A phenylalanine on one of the strands of this Roadblock/LC7 family protein from Natrinema offers its ring to the binding site, between an arginine and an isoleucine, with a helix alongside. The binder was a helical miniprotein of 80 residues.

Target sequence: MAAVQPLAEAFYTHITEFYPDARVFITPSGEIVMDYQGNASSGDALTREYNNIATEYAELIETEGAEPTTLIISPANVKVYVVESALRAYVNDEIDEQAFLETIEVKTSEQRDPAAGE

Starting binder: SMTEEELRNAAYELINALYLAAGLYKTAKDKAKADRAVKDLEEKMGEDFIDGILKGEKVPTEEQLEELKKAVKEALKEIQ

Folding the sequences together gives this model.
Amino acid sequence: MAAVQPLAEAFYTHITEFYPDARVFITPSGEIVMDYQGNASSGDALTREYNNIATEYAELIETEGAEPTTLIISPANVKVYVVESALRAYVNDEIDEQAFLETIEVKTSEQRDPAAGE
Amino acid sequence: SMTEEELRNAAYELINALYLAAGLYKTAKDKAKADRAVKDLEEKMGEDFIDGILKGEKVPTEEQLEELKKAVKEALKEIQ
């Protein structure tokens, strides 16, 4: 936690200017989570939203001189993963913005009920 | 006694533990409980206090840290 905490504090400070009700916390594996109520009304709007957040976060890493750390963007029941390796590659100019954004993985809870029964 | 850095980090870790627990229990059935537990902590300690800790801008007193420990413990029971 101590190594990631300064970046999480900076991200919280920045992102609550735009998402005042966001909760930012650190997982046991050292990932940063942005838990908030998203307001995107379509898949394209959601993609634009998390792409903007991911880009802002990468720029914050550069500005702060921070070690890249995986960000999990969690609007409602969706988890969007912005992974450390892609962040590192992008911040180091090894991949461009389009390639970086293409690394973002979106995971939904299998939109079905969990297996019912025992 | 704790240093200012130790106090700030301890308070941050307590708030983080509640937010993490609430995030893990955000299933359809537990979402309302998780949100209520977080809101109860924030109302009890004050939003400005929580915000200042999460921004790294506030140093709690030892008394405030003990109050926060108790509040987090109670909030975690609400999620259970």

All structures and effects described here came from computation, and none was checked by experiment.

## Variant 1: L20F/L54I/K55Y

In the starting binder, Leu20 of helix 1 lay against target Phe25 and Pro28. On helix 3, Leu54 and Lys55 met target Tyr12, the lysine also reaching Thr13. The predicted effect was strongly negative. The variant could not be placed reliably, leaving no contacts to explain why.

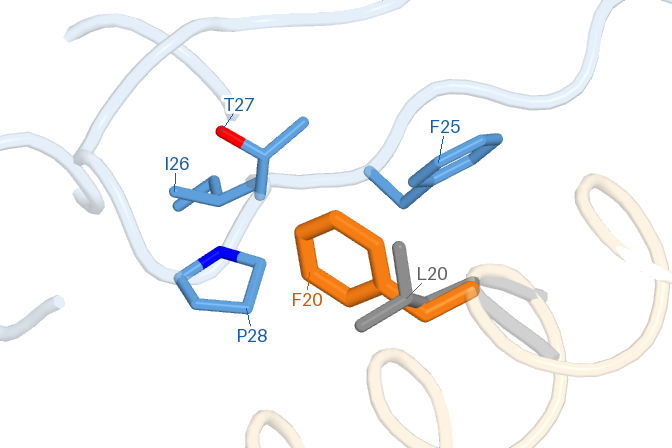
L20F overlaid on the earlier pose near target Phe25 and Pro28, with the old side chain gray, the new one orange and target residues blue. The close-ups each come from a single predicted structure, whose polar contacts are dashed; the discussion ignores those that don't recur across predictions.

## Variant 2: Y12F

The binder's Tyr12, on helix 1, rested against target Met1, Gln5, Glu9 and Ile26. Removing its hydroxyl had a large positive predicted effect, making this the current lead. Phenylalanine kept the same neighbors, so the contacts do not explain the gain. Perhaps the hydroxyl was costly to bury.

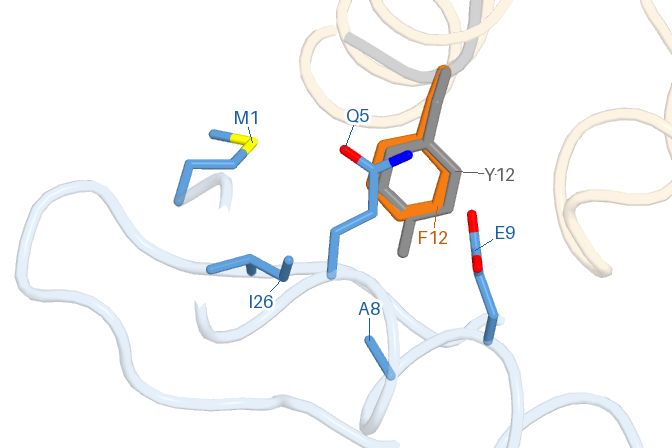
Y12F among target Met1, Gln5, Glu9 and Ile26.

## Variant 3: V38I

Val38, on binder helix 2, leaned on target Arg23. The extra carbon had a strongly negative effect in the prediction. Isoleucine still met Arg23, and crowding is only a possible explanation.

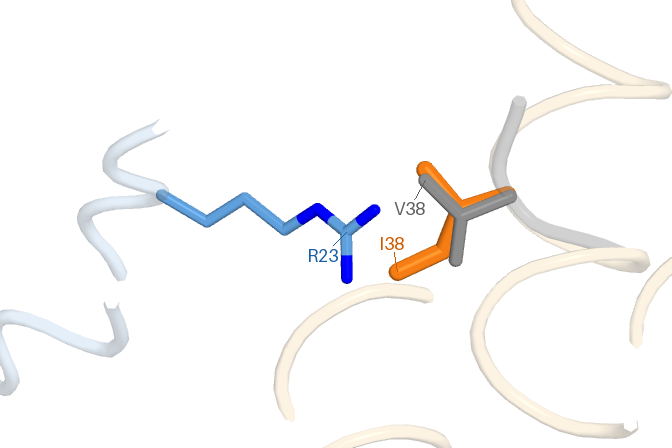
V38I beside target Arg23.

## Variant 4: R8M/A22K/V38A

On binder helix 1, Arg8 had no lasting partner and Ala22 grazed target Arg23, which Val38 contacted more fully. The prediction was sharply negative. The binder adopted another pose, with Met8 against target Arg112, Lys22 brushing Ile26 and Ala38 out of contact. Less support for Arg23, or a positive charge near it, may have contributed.

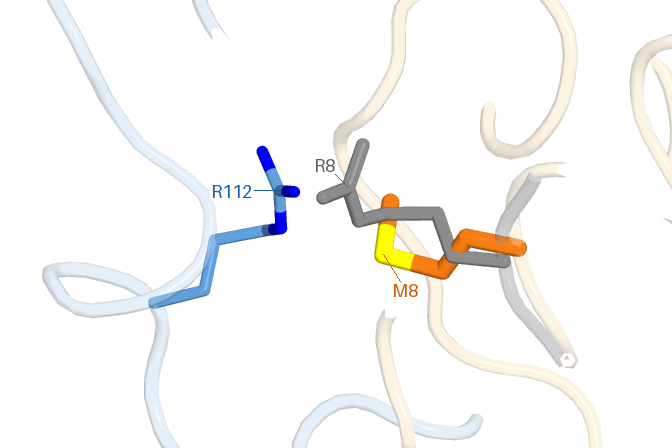
R8M near target Arg112, with the old binder overlaid on the new pose.

## Variant 5: N16M

Asn16, on binder helix 1, lay against target Phe25 and Ile26 and hydrogen-bonded to the Ile26 backbone. Here the predicted effect was large and negative. Methionine kept only Phe25, the pose shifted, and binder Lys55 lost target Thr13. The amide's hydrogen bond, which methionine cannot replace, probably held the helix in register.

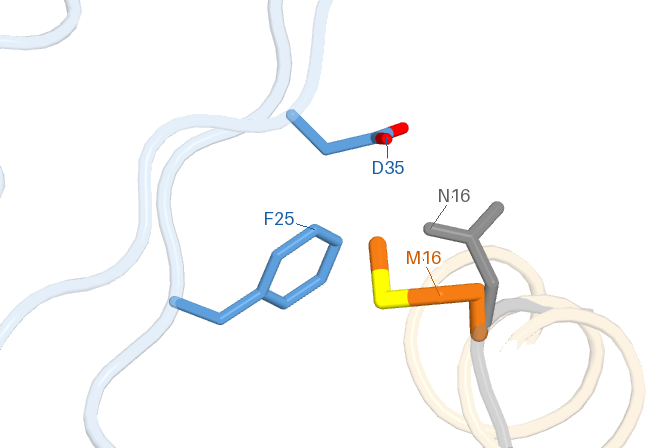
N16M near target Phe25 and Asp35, with the old binder overlaid on the new pose.

## Variant 6: F12Y/E13K/K31E

Binder Phe12 and Glu13 both touched target Met1, while Lys31 on helix 2 had no regular partner. Together the substitutions were predicted to be strongly negative. Positions 12 and 13 both lost Met1, Glu31 skimmed target Asn77, and binder Leu20 gained Thr27. Uncovering Met1 may have mattered, though no substitution could be singled out.

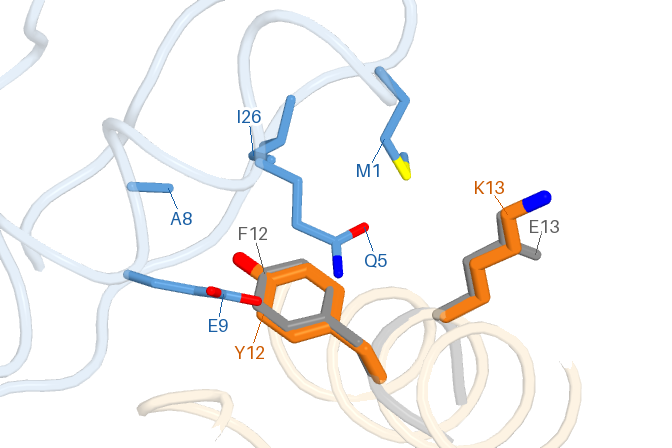
F12Y/E13K near target Met1, Gln5, Glu9 and Ile26.

## Variant 7: G23Y

Gly23, on binder helix 1, only just reached target Asp35. A heavily negative prediction followed. Tyrosine contacted target Phe25, Val33, Asp35, Ser74 and Lys79 and hydrogen-bonded to Ser74, but the pose shifted and binder Asp35 lost its salt bridge to target Arg23. The new contacts apparently came at the expense of the existing fit.

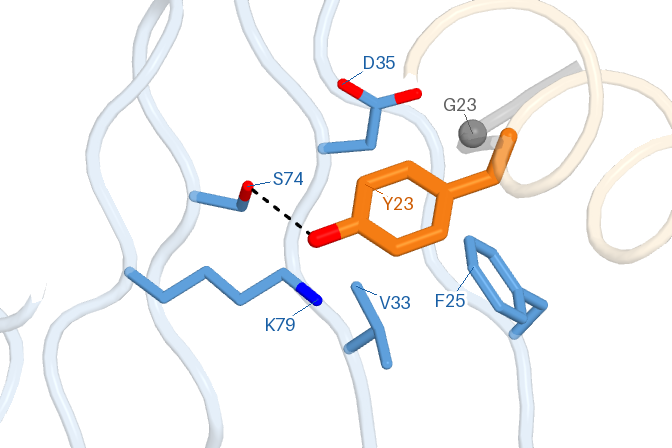
G23Y among target Phe25, Val33, Asp35, Ser74 and Lys79.

## Variant 8: F12R

The binder's Phe12 ring sat among target Met1, Gln5, Glu9 and Ile26. With arginine, the predicted effect was severely negative, and no dependable pose emerged. Despite the nearby glutamate, a flexible, charged side chain seems a poor replacement for a ring here.

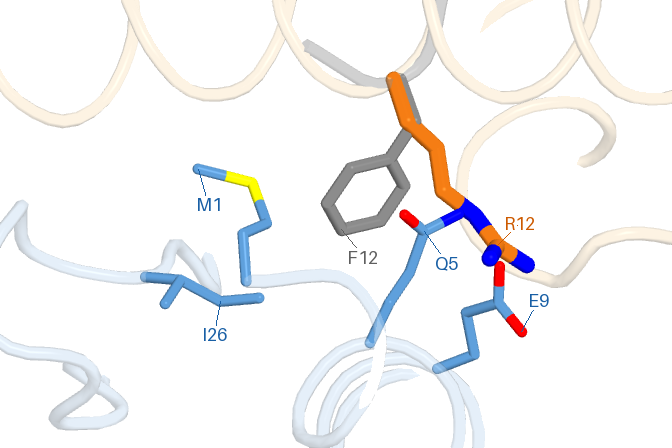
F12R overlaid on the earlier pose near target Met1, Gln5, Glu9 and Ile26.

## Variant 9: R8E/E13K/K55L

Binder Arg8 made no persistent contact, Glu13 touched target Met1, and Lys55 lay across target Tyr12 and Thr13. This set also had a large negative predicted effect. Its position on the target was uncertain, so the cause stayed open, although E13K had now appeared in two unfavorable variants.

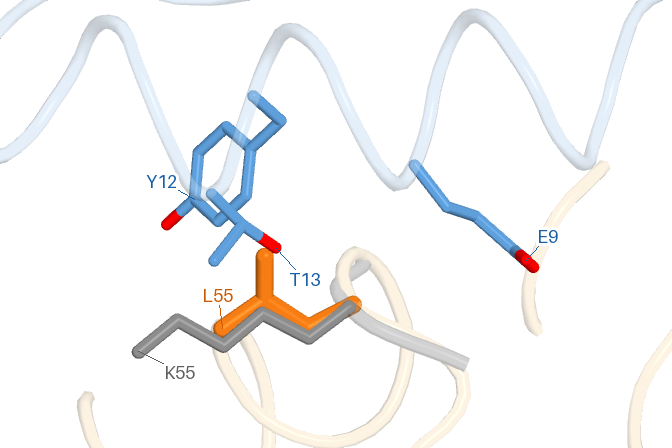
K55L overlaid on the earlier pose near target Glu9, Tyr12 and Thr13.

## Variant 10: G23S

Binder Gly23, at the fringe of target Asp35, received a much smaller side chain this time. The predicted effect was still strongly negative. Serine pressed against target Phe25. Taken with the tyrosine result, this suggests that the helix passes too close to leave room for a side chain.

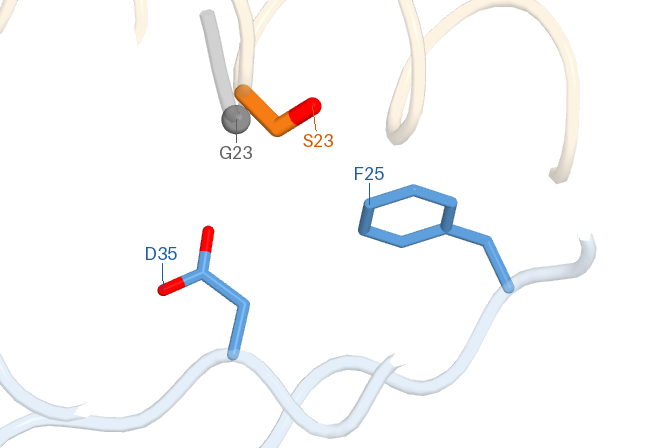
G23S beside target Phe25 and Asp35.

## Variant 11: A34L/D35Q/K55G

On binder helix 2, Ala34 had no stable contact and Asp35 paired with target Arg23. Lys55 covered target Tyr12 and Thr13. The prediction came out negative. Leu34 found no partner, Gln35 only grazed Arg23, and Gly55 skimmed the target helix. Binder Glu42 took over the salt bridge, perhaps softening the loss.

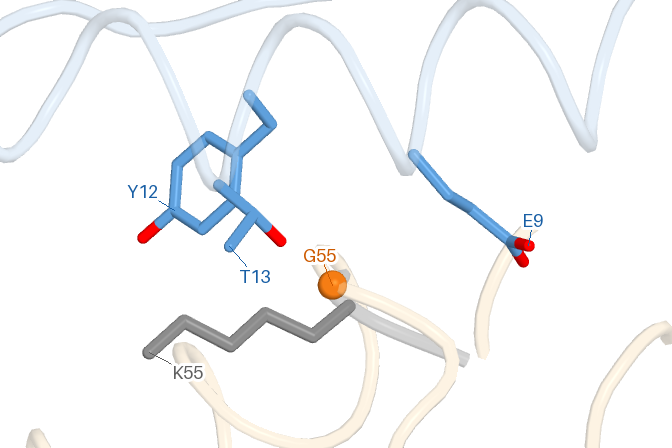
K55G near target Glu9, Tyr12 and Thr13.

## Variant 12: Y19F/L20T/K55N

Tyr19, on binder helix 1, rested on target Arg23 and Phe25, Leu20 on Phe25 and Pro28, and Lys55 on Tyr12 and Thr13. The predicted effect was essentially neutral, and the current lead stayed. Phe19 kept its partners, Thr20 kept Phe25, and Asn55 kept Tyr12. The hydroxyl and the Pro28 and Thr13 contacts looked dispensable, at least in combination.

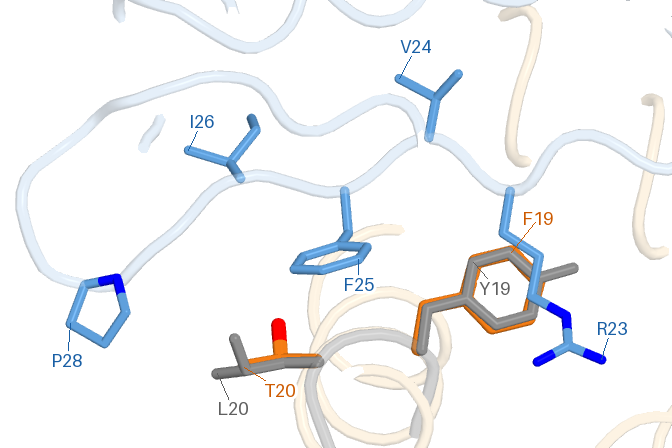
Y19F/L20T beside target Arg23, Phe25 and Pro28.

## Variant 13: Y25A/A28K/G56A

Neither Tyr25 in a binder loop nor Ala28 on helix 2 held a target contact, and Gly56, in another loop, brushed target Glu9. The predicted effect was positive, so all three joined Y12F in the current lead. Ala56 settled against Glu9, while positions 25 and 28 remained unengaged. Binder Lys31 gained a salt bridge to target Asp35, though it also approached the like-charged Arg23. Either the new packing or the bridge could have helped.

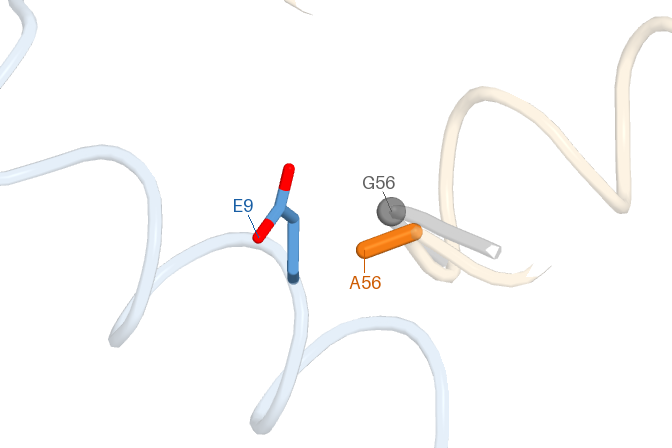
G56A beside target Glu9.

## Variant 14: F12Y

In this new background, binder Phe12 still met target Met1, Gln5, Glu9 and Ile26. Restoring the hydroxyl was predicted to make little difference, and phenylalanine was retained. Tyrosine lost Met1 but kept the rest. Phenylalanine's earlier advantage therefore seemed to depend on context, which argues against a fixed cost for burying the hydroxyl.

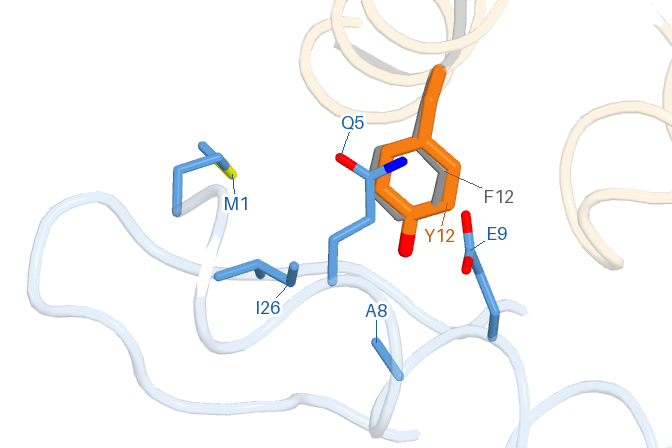
F12Y among target Met1, Gln5, Glu9 and Ile26.

## Variant 15: K31R/K55Q/A56M

Binder Lys31 paired with target Asp35 near Arg23, Lys55 lay on Tyr12 and Thr13, and Ala56 touched Glu9. The combined effect was strongly negative in the model. Arg31 and Met56 kept those partners, but Gln55 lost Thr13 and binder Phe12 lost Met1. Similar losses had been tolerated before, so the contacts explain little. Added bulk may have been responsible.

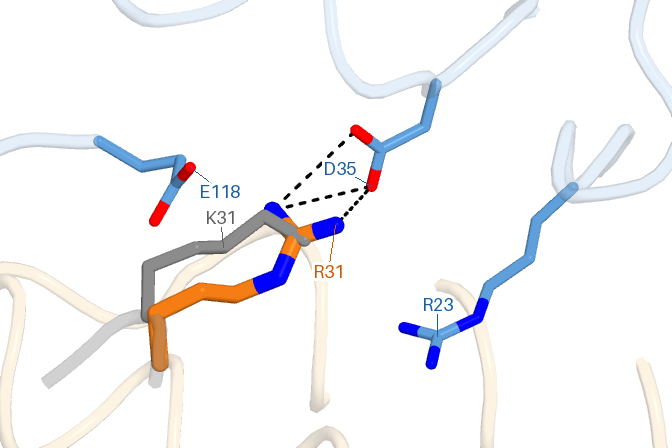
K31R near target Arg23, Asp35 and Glu118.

## Variant 16: N9L/F12Q/A56H

Asn9, on binder helix 1, hydrogen-bonded to target Gln5, beside the patch covered by Phe12, and Ala56 met Glu9. The predicted effect was deeply negative. No trustworthy placement was found. Losing the ring would fit the F12R result, but the missing hydrogen bond or the larger histidine could also have contributed.

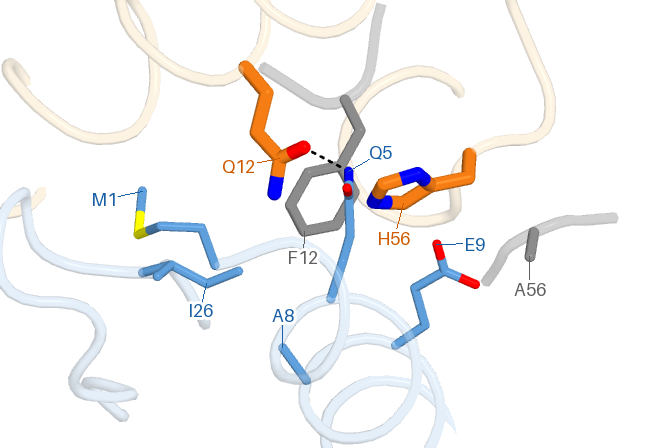
F12Q/A56H overlaid on the earlier pose near target Met1, Gln5, Glu9 and Ile26.

## Variant 17: E13R/D35Y/L54R

Binder Glu13 touched target Met1, Asp35 paired with Arg23, and Leu54 rested on Tyr12. These substitutions gave a large negative predicted effect. Arg54 kept Tyr12 and hydrogen-bonded to the target Val24 backbone, and binder Glu42 again bridged to Arg23. However, Arg13 and Tyr35 only grazed their partners, binder Asn16 lost Met1, and Lys31 left target Asp35 and Arg23. The losses presumably outweighed the gains.

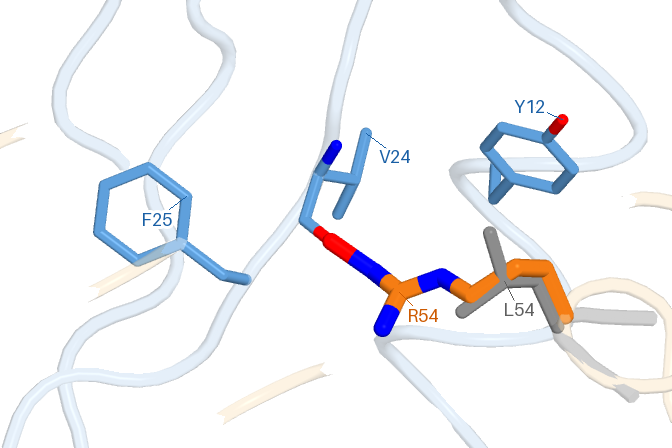
L54R near target Tyr12, Val24 and Phe25.

## Variant 18: Y19L/D51M/I53H

Binder Tyr19 lay on target Arg23 and Phe25. On helix 3, Asp51 hydrogen-bonded to target Tyr12 and Ile53 brushed Glu9. The effect was predicted to be negative. Leu19 kept its neighbors, but Met51 gave up the hydrogen bond, His53 had no lasting contact, and binder Asn16 lost Met1. The missing bond and the missing ring are both plausible causes.

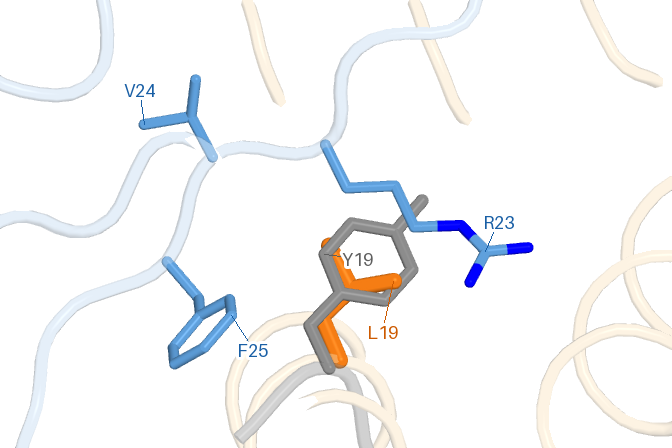
Y19L beside target Arg23, Val24 and Phe25.

## The final design

The best design was variant 13, carrying Y12F/Y25A/A28K/G56A. Its predicted improvement over the start was large, and its interface was modelled with confidence.

Final binder: SMTEEELRNAAFELINALYLAAGLAKTKKDKAKADRAVKDLEEKMGEDFIDGILKAEKVPTEEQLEELKKAVKEALKEIQ

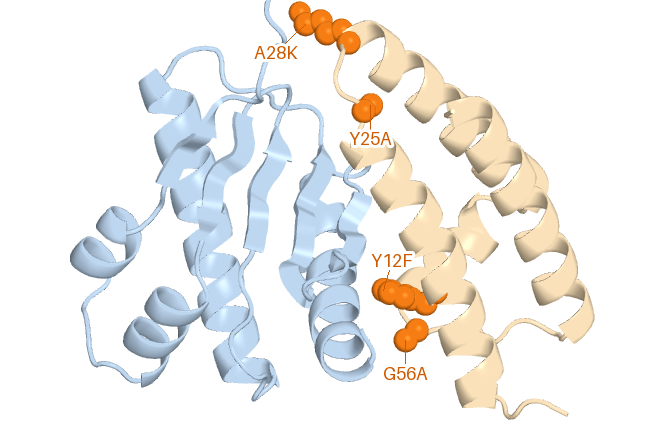
The final complex, with the target pale blue, the binder pale orange and side chains that differ from the start as orange spheres.

The predictions favor an interface built around binder helix 1. Position 12 wants an aromatic ring against target Met1, Gln5, Glu9 and Ile26, with phenylalanine the safer choice. Position 16 favors asparagine, bonded to the Ile26 backbone. Glycine suits position 23, and valine suits position 38 against target Arg23.

With less certainty, since these changed only in groups, the predictions favor a ring at binder position 19 over target Arg23 and Phe25, and a small residue at 56. They also support keeping binder Asn9, Asp51, Asp35 and Lys31, paired respectively with target Gln5, Tyr12, Arg23 and Asp35. Positions 20 and 55 tolerated smaller polar residues.

The changes to avoid are losing the ring at binder position 12 or the amide at 16, adding bulk at 23 or 38, and possibly placing a positive charge at 13. New contacts that disturbed the existing fit brought no predicted benefit.